# Reading the interface of a minibinder against a Listeria DUF2577 protein

Target sequence: MRYEDINPAFDPLFENITTEQLHVIGVYAPETKVYISLNDGRRSSVTTDIGGLFEYDFETLNVGDVIKFSVKNGTTYDVFLEEKIRE

Starting binder sequence: SKRATVNAIKKLLASKEGLRFLAKNIKKFSRVMKNLFSSMSKREMENVYNEVRNPFQEAYQRARKAGDKEMIQITKDVFRAFLATFWKQLALH

A model of the two together, with the target as the first chain:
């Protein structure tokens, strides 16, 4: 169950990311490199499959951590989701 | 009808048996979705995507909560087929 205040029409994630649920699964455009950062740190990347599914595993997260998901647009990174760890 | 087809798919996504049926018949499911989307406008296709996405999220969350590795994989496989068909048809619109 996604948090009630999240609009499902604009939610790429399948489940909440928490300190006890470190697995990310989500949807974006197919065969697209998705960049993931923790607290504006170094970006990791994963590539979506032919359906647009992507997955990623965090090692450790703390309440208050900010996760940003982005795609590269020329020299910039366009954030399409910002997720704050609540629990 | 288009509405009847969408409703049937949503009903199948609501149970393990329905999901197993779709996974066993994945090529046929993709063909049904292709034919459905090809008869729709871009807006209608996007509405169906938004309608079906929620049942897929719920099915995935149920499988994860149950620790059901088989259903986790089945749900991902069925959703991947749906998404791939959606993107291919959207590109033709």
């Amino acid at each position: 169950m996604r948090y009630e205040d999240i609009n499902p029409a604009f939610d790429p994630l399948f489940e909440n990311i928490t300190t006890e649920q470190l697995h990310v699964i989500g949807v974006y455009a197919p065969e697209t490199k998705v960049y993931i950062s923790l607290n504006d740190g170094r970006r990791s990347s994963v590539t979506t499959d032919i359906g647009g599914l992507f997955e990623y595993d965090f090692e450790t997260l703390n309440v208050g951590d900010v996760i940003k998901f982005s795609v590269k647009n020329g020299t910039t990174y366009d954030v399409f989701l910002e997720e704050k760890i609540r629990e | 009808s288009k509405r009847a087809t969408v409703n049937a798919i949503k009903k199948l996504l609501a149970s393990k048996e329905g999901l197993r049926f779709l996974a066993k018949n994945i090529k046929k499911f993709s063909r049904v979705m292709k034919n459905l989307f090809s008869s729709m406008s871009k807006r209608e296709m996007e509405n169906v995507y938004n309608e079906v996405r929620n049942p897929f999220q719920e099915a995935y969350q149920r499988a994860r909560k149950a620790g059901d590795k088989e259903m986790i994989q089945i749900t991902k496989d069925v959703f991947r087929a749906f998404l791939a068909t959606f993107w291919k048809q959207l590109a033709l619109h």

The target was a DUF2577 domain-containing protein from Listeria, possibly a single domain of it, and the binder was a helical design of 93 residues. Binder helix 4 ran along the target loop around D11, F14 and E15. Helix 5 lay across the target's strand residues I25, V27, D49, L53 and E55 and reached the loop at I50 and G51.

All structures and binding outcomes here are computed predictions, and none came from an assay. Each step mutated the baseline, meaning the best design up to that point, and mutated positions always belong to the binder.

## Helix 4 at the F14 loop

Carrying Q to K at position 57, the modelled complex appeared far more stable than the starting one. Q57 had rested against target F14 and hydrogen-bonded to the backbone of L13. The lysine did the same and also reached the backbone of target D11. Loops often leave carbonyl oxygens exposed, and these probably suited a long side chain ending in a charged donor. K57 joined the baseline.

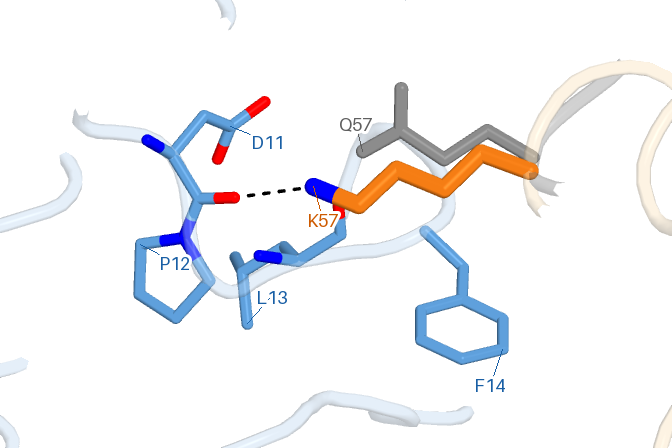
Q to K at position 57, with the old side chain in gray, the new one in orange and target D11, P12, L13 and F14 in blue. Throughout, dashed lines are the polar contacts of just the one model drawn; the description keeps to bonds found in a majority of the models.

## Helix 5 at D49 and I50

The bottom line on R to L at position 80 was much poorer predicted binding. R80 had formed a salt bridge with target D49 while lying against I50 and L53. The mutant could not be placed reliably on the target, so the explanation is an inference: leucine offered hydrocarbon but neither the reach nor the charge of arginine. R80 stayed.

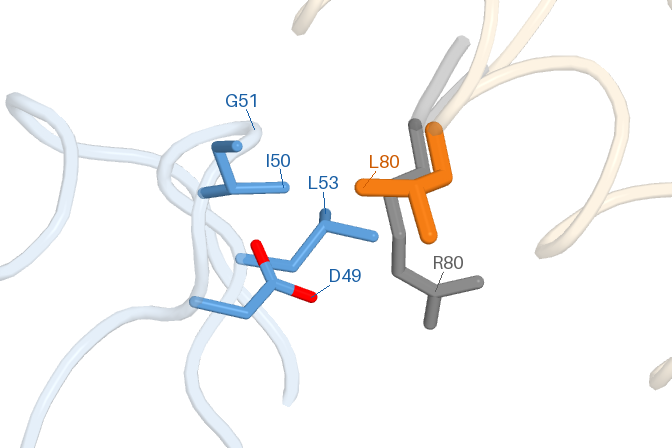
R to L at position 80, beside target D49, I50, G51 and L53.

The model suggested that A to L at position 84 hindered recognition of the target. Either residue touched target I50, but with leucine present, binder W87 lost its packing and backbone hydrogen bond at target G51. The extra bulk may have nudged this end of the helix away, and alanine was retained.

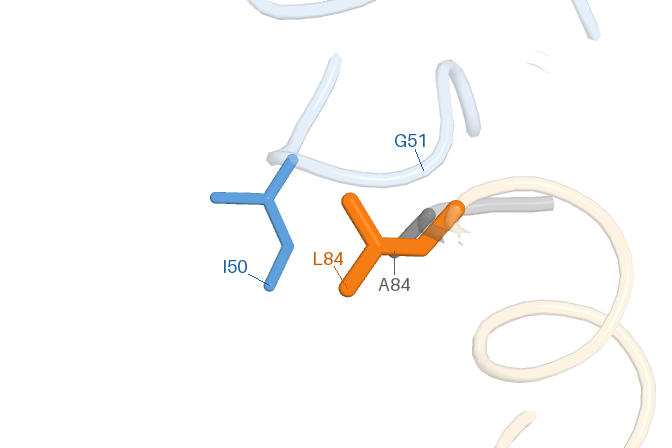
A to L at position 84, beside target I50 and G51.

## Both helices, across loop and strands

Owing to Y to V at position 49, K to V at position 57 and R to K at position 80, the complex was predicted to weaken. Position 49 gave up only a glancing contact with target V27. V57 still met target F14, but its side chain could not hydrogen-bond to the loop. K80 lay against target D49 without the salt bridge, despite keeping the positive charge. Either polar loss could have mattered, and the baseline stood.

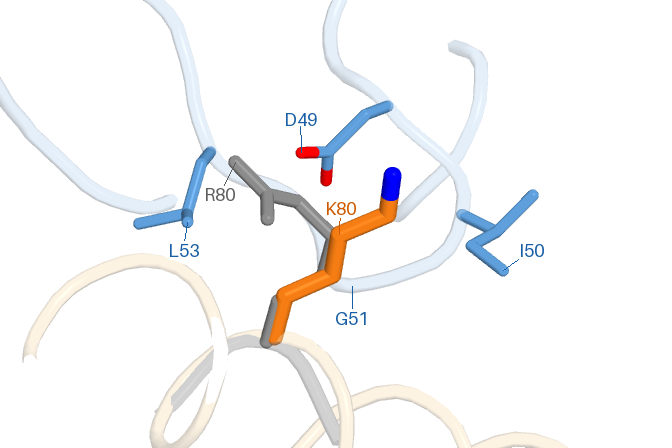
R to K at position 80, with target D49, I50, G51 and L53.

A quick pass on K to V at position 57, K to F at position 76 and L to Y at position 83 predicted serious harm to binding. V57 lost the loop hydrogen bonds and only grazed target F14. F76 spread over target F14, I25 and L53 at the expense of the salt bridge to E55. Y83 kept target V27 but exchanged G51 and L53 for Y28 and G52. The new aromatic packing apparently could not cover the losses, and the set was dropped.

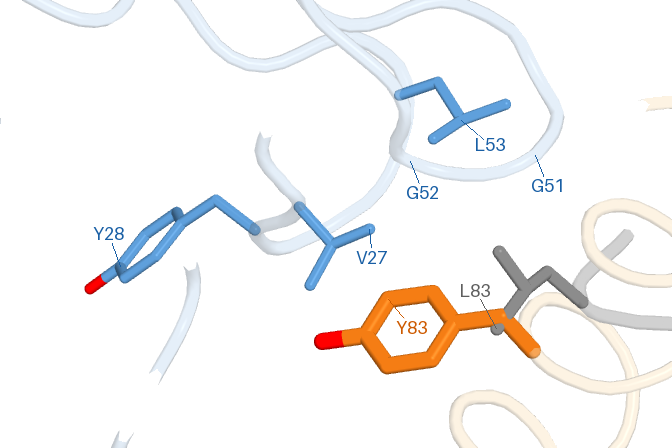
L to Y at position 83, among target V27, Y28, G51, G52 and L53.

With Y to K at position 49, R to K at position 53 and N to V at position 54, the computed complex appeared more stable than the baseline. K49 had no lasting target contact, and K53 preserved the hydrogen bond to the backbone of target A9. Where N54 had only brushed target P8, valine settled against P8 and A9, and binder K57 gained a bond to the P8 backbone. A small hydrophobic side chain plausibly suited that nonpolar patch, though this step did not isolate it. All three mutations were carried forward.

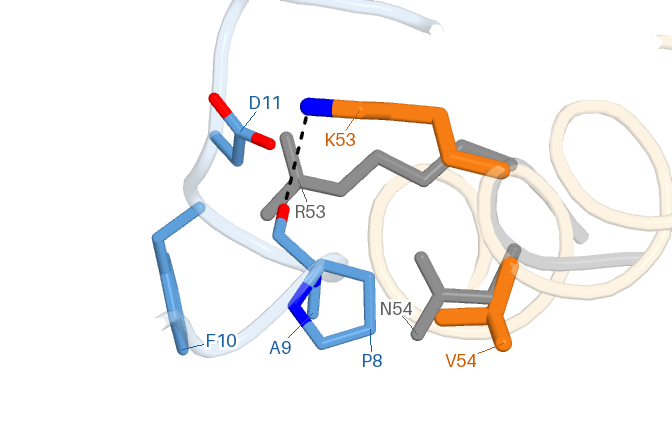
R to K at position 53 and N to V at position 54, along target P8, A9, F10 and D11.

For Y to F at position 60, Q to R at position 61 and A to S at position 84, the bottom line was poorer predicted binding. F60 still covered target F14 and I25, adding E15, and S84 still met target I50. R61 kept the hydrogen bond to the backbone of target F14 but lost the one to M1. The binder also shed contacts with target P8, A9 and F10, suggesting a looser hold on the loop. None of these mutations was kept.

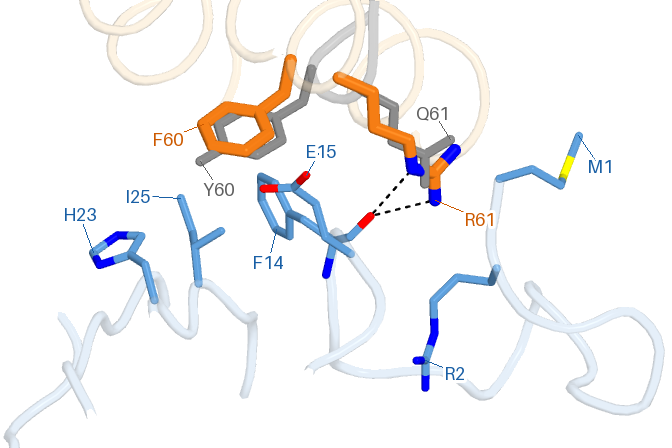
Y to F at position 60 and Q to R at position 61, near target M1, F14, E15 and I25.

The model suggested that R to E at position 64, K to Y at position 76 and A to I at position 84 severely hindered recognition. No dependable bound structure emerged. In the baseline, R64 had paired with target E15 and K76 with target E55. The mutations removed those positive charges, put an acid where it might repel E15 and added bulk beside target I50. Any of these could have contributed, and the baseline was unchanged.

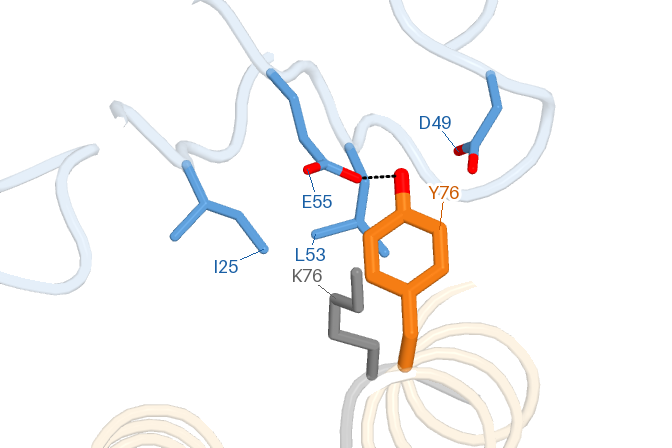
K to Y at position 76, with target I25, D49, L53 and E55.

## Helix 3 and the residues around F14

After M to A at position 33, the complex was predicted to hold together about as before. Neither residue at this helix 3 position made sustained contact with the target, which probably explains the indifference. The baseline kept M33.

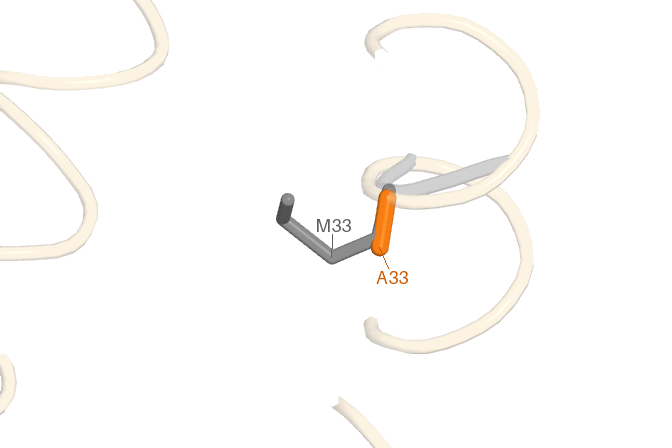
M to A at position 33, with no target residue close enough to be drawn.

On a quick computational pass, V to D at position 54, K to N at position 57 and Y to F at position 60 seemed to hurt binding badly. The binder's placement became too uncertain to read new contacts. Aspartate was probably a poor partner for target P8 and A9, and asparagine may have been too short to replace lysine's bonds to the target backbone at P8, D11 and L13. The effect of removing the Y60 hydroxyl could not be separated out. The set was discarded.

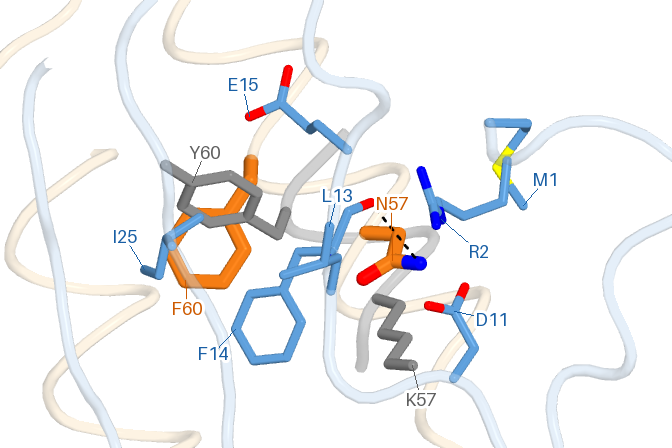
K to N at position 57 and Y to F at position 60, near target D11, L13, F14, E15 and I25.

Carrying M to A at position 33, K to Y at position 57 and F to L at position 79, the modelled complex appeared more stable than the baseline. Y57 gave up the hydrogen bonds to target P8 and L13, kept the one to the D11 backbone and lay against both L13 and F14. L79 touched target F14 as phenylalanine had, while binder K53 gained a bond to the backbone of target D11.

Since A33 alone had been neutral, the gain probably came from position 57, position 79 or both. Tyrosine may have suited the loop by combining a donor with a broad packing surface. All three mutations entered the baseline.

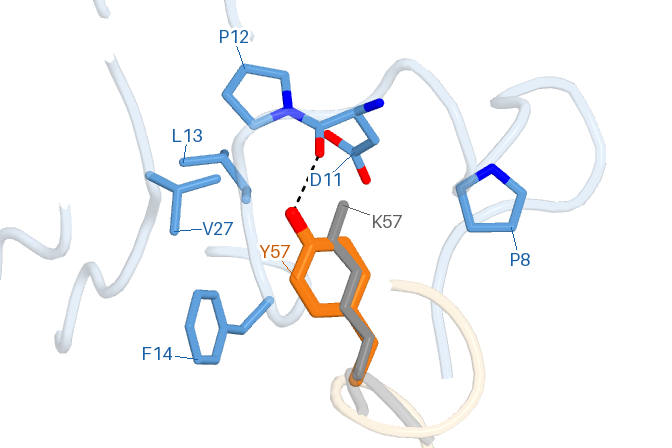
K to Y at position 57, against target P8, D11, L13 and F14.

The net result of Y to N at position 57, L to V at position 79 and R to H at position 80 was far poorer predicted binding. There was no trustworthy docked arrangement to inspect. Every new side chain was shorter, which probably thinned the packing around target F14, and a mostly neutral histidine would be a weak substitute in the salt bridge to target D49. The baseline stood.

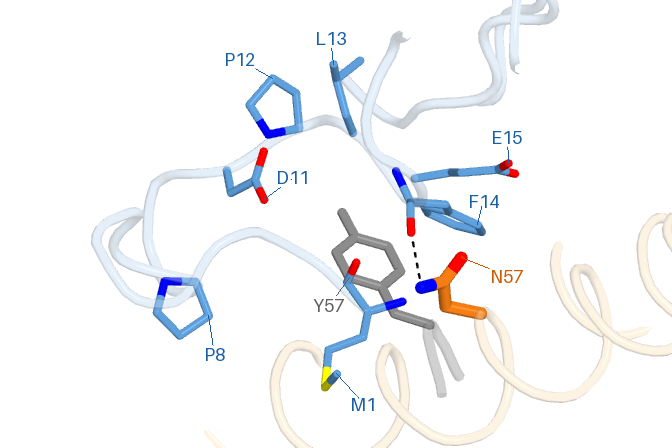
Y to N at position 57, beside target D11, P12, L13 and F14.

According to the model, K to I at position 53, Y to F at position 57 and Y to I at position 60 greatly hindered recognition. Again the bound geometry was unresolved. I53 and F57 lacked the donors that had engaged the target backbone at A9 and D11, and I60 lacked the ring that had covered target F14, E15 and I25. Hydrophobic surface alone seemed insufficient here, and these mutations were set aside.

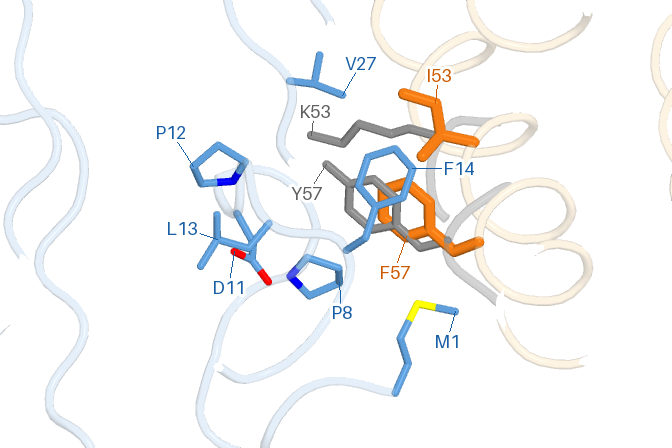
Y to F at position 57 and K to I at position 53, near target P8, D11, L13 and F14.

## Helix 4 at E15 and Q21

Owing to R to P at position 64, the complex was predicted to weaken sharply. Arginine had made a salt bridge with target E15 and a hydrogen bond to Q21, whereas proline made no persistent contact. Farther along the helix, binder K53 and V54 lost hold of target A9. Proline has no backbone NH, so helix distortion may have compounded the missing charge. R64 was retained.

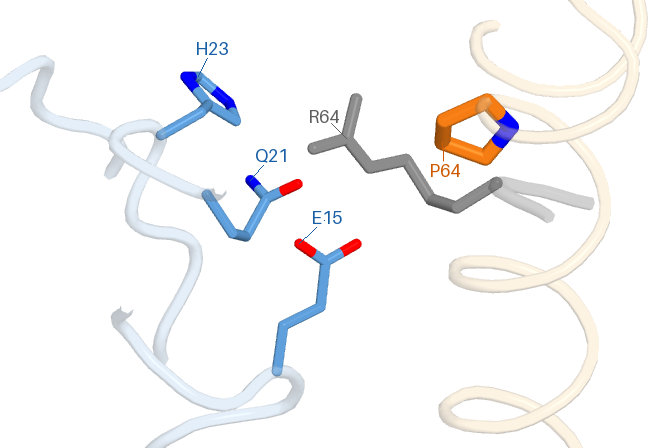
R to P at position 64, with target E15, Q21 and H23.

## Helix 5 at V27 and G51

A quick pass on L to V at position 83 predicted a large loss of binding. Leucine had spanned target V27 and G51, while valine reached only V27, and some contacts with target P8 and A9 also disappeared. Valine's shorter reach and weaker preference for helices could both have mattered. L83 stayed.

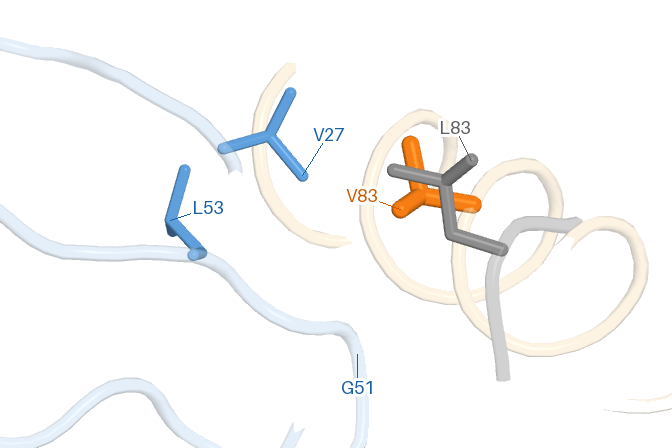
L to V at position 83, beside target V27, G51 and L53.

With A to G at position 84, the computed complex appeared less stable than the baseline. Alanine's methyl group had rested on target I50, whereas glycine only skimmed I50 and G51 and may also have loosened the helix. Since leucine had fared worse too, this spot seemed to favor a small side chain, and A84 remained.

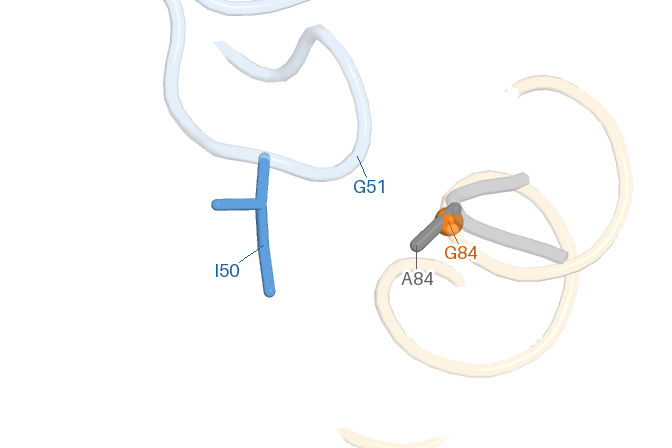
A to G at position 84, next to target I50 and G51.

## The whole interface

The best design overall was this sequence: SKRATVNAIKKLLASKEGLRFLAKNIKKFSRVAKNLFSSMSKREMENVKNEVKVPFYEAYQRARKAGDKEMIQITKDVLRAFLATFWKQLALH

It differed from the start by A33, K49, K53, V54, Y57 and L79. It was predicted to bind far better, with a confidently modelled interface.

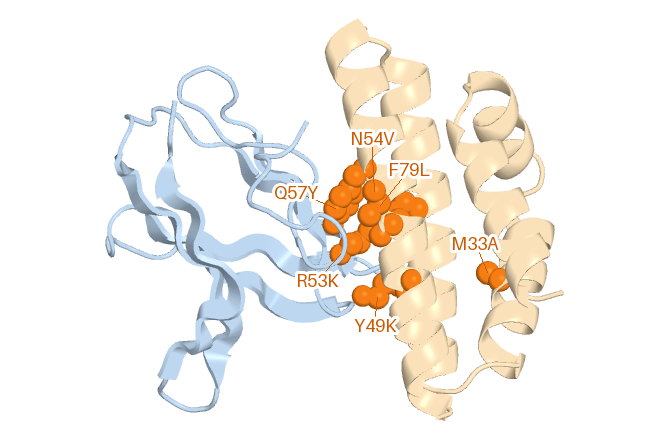
The whole final complex, with the target in pale blue, the binder in pale orange and side chains that differ from the start as orange spheres.

On helix 4, the predictions favored hydrogen-bond donors facing the target's loop backbone, supported by nonpolar packing. Binder K53, Y57 and Q61 supplied the donors, and lysine also did well at position 57. V54 fitted against target P8 and A9, while Y60, joined by L79 from helix 5, covered target F14. Apart from lysine at 57, these preferences came from combined mutations and are less certain individually.

The predictions also favored a positive partner for target E15, E55 and D49, provided respectively by binder R64, K76 and R80. Toward the end of helix 5, they preferred leucine's reach at position 83 and alanine's small size at 84, with W87, which was never varied, lying on target A29 and P30. They argued against trading salt bridges or loop hydrogen bonds for hydrophobic bulk alone, putting proline at 64, shortening 83, or making 84 larger or smaller than alanine.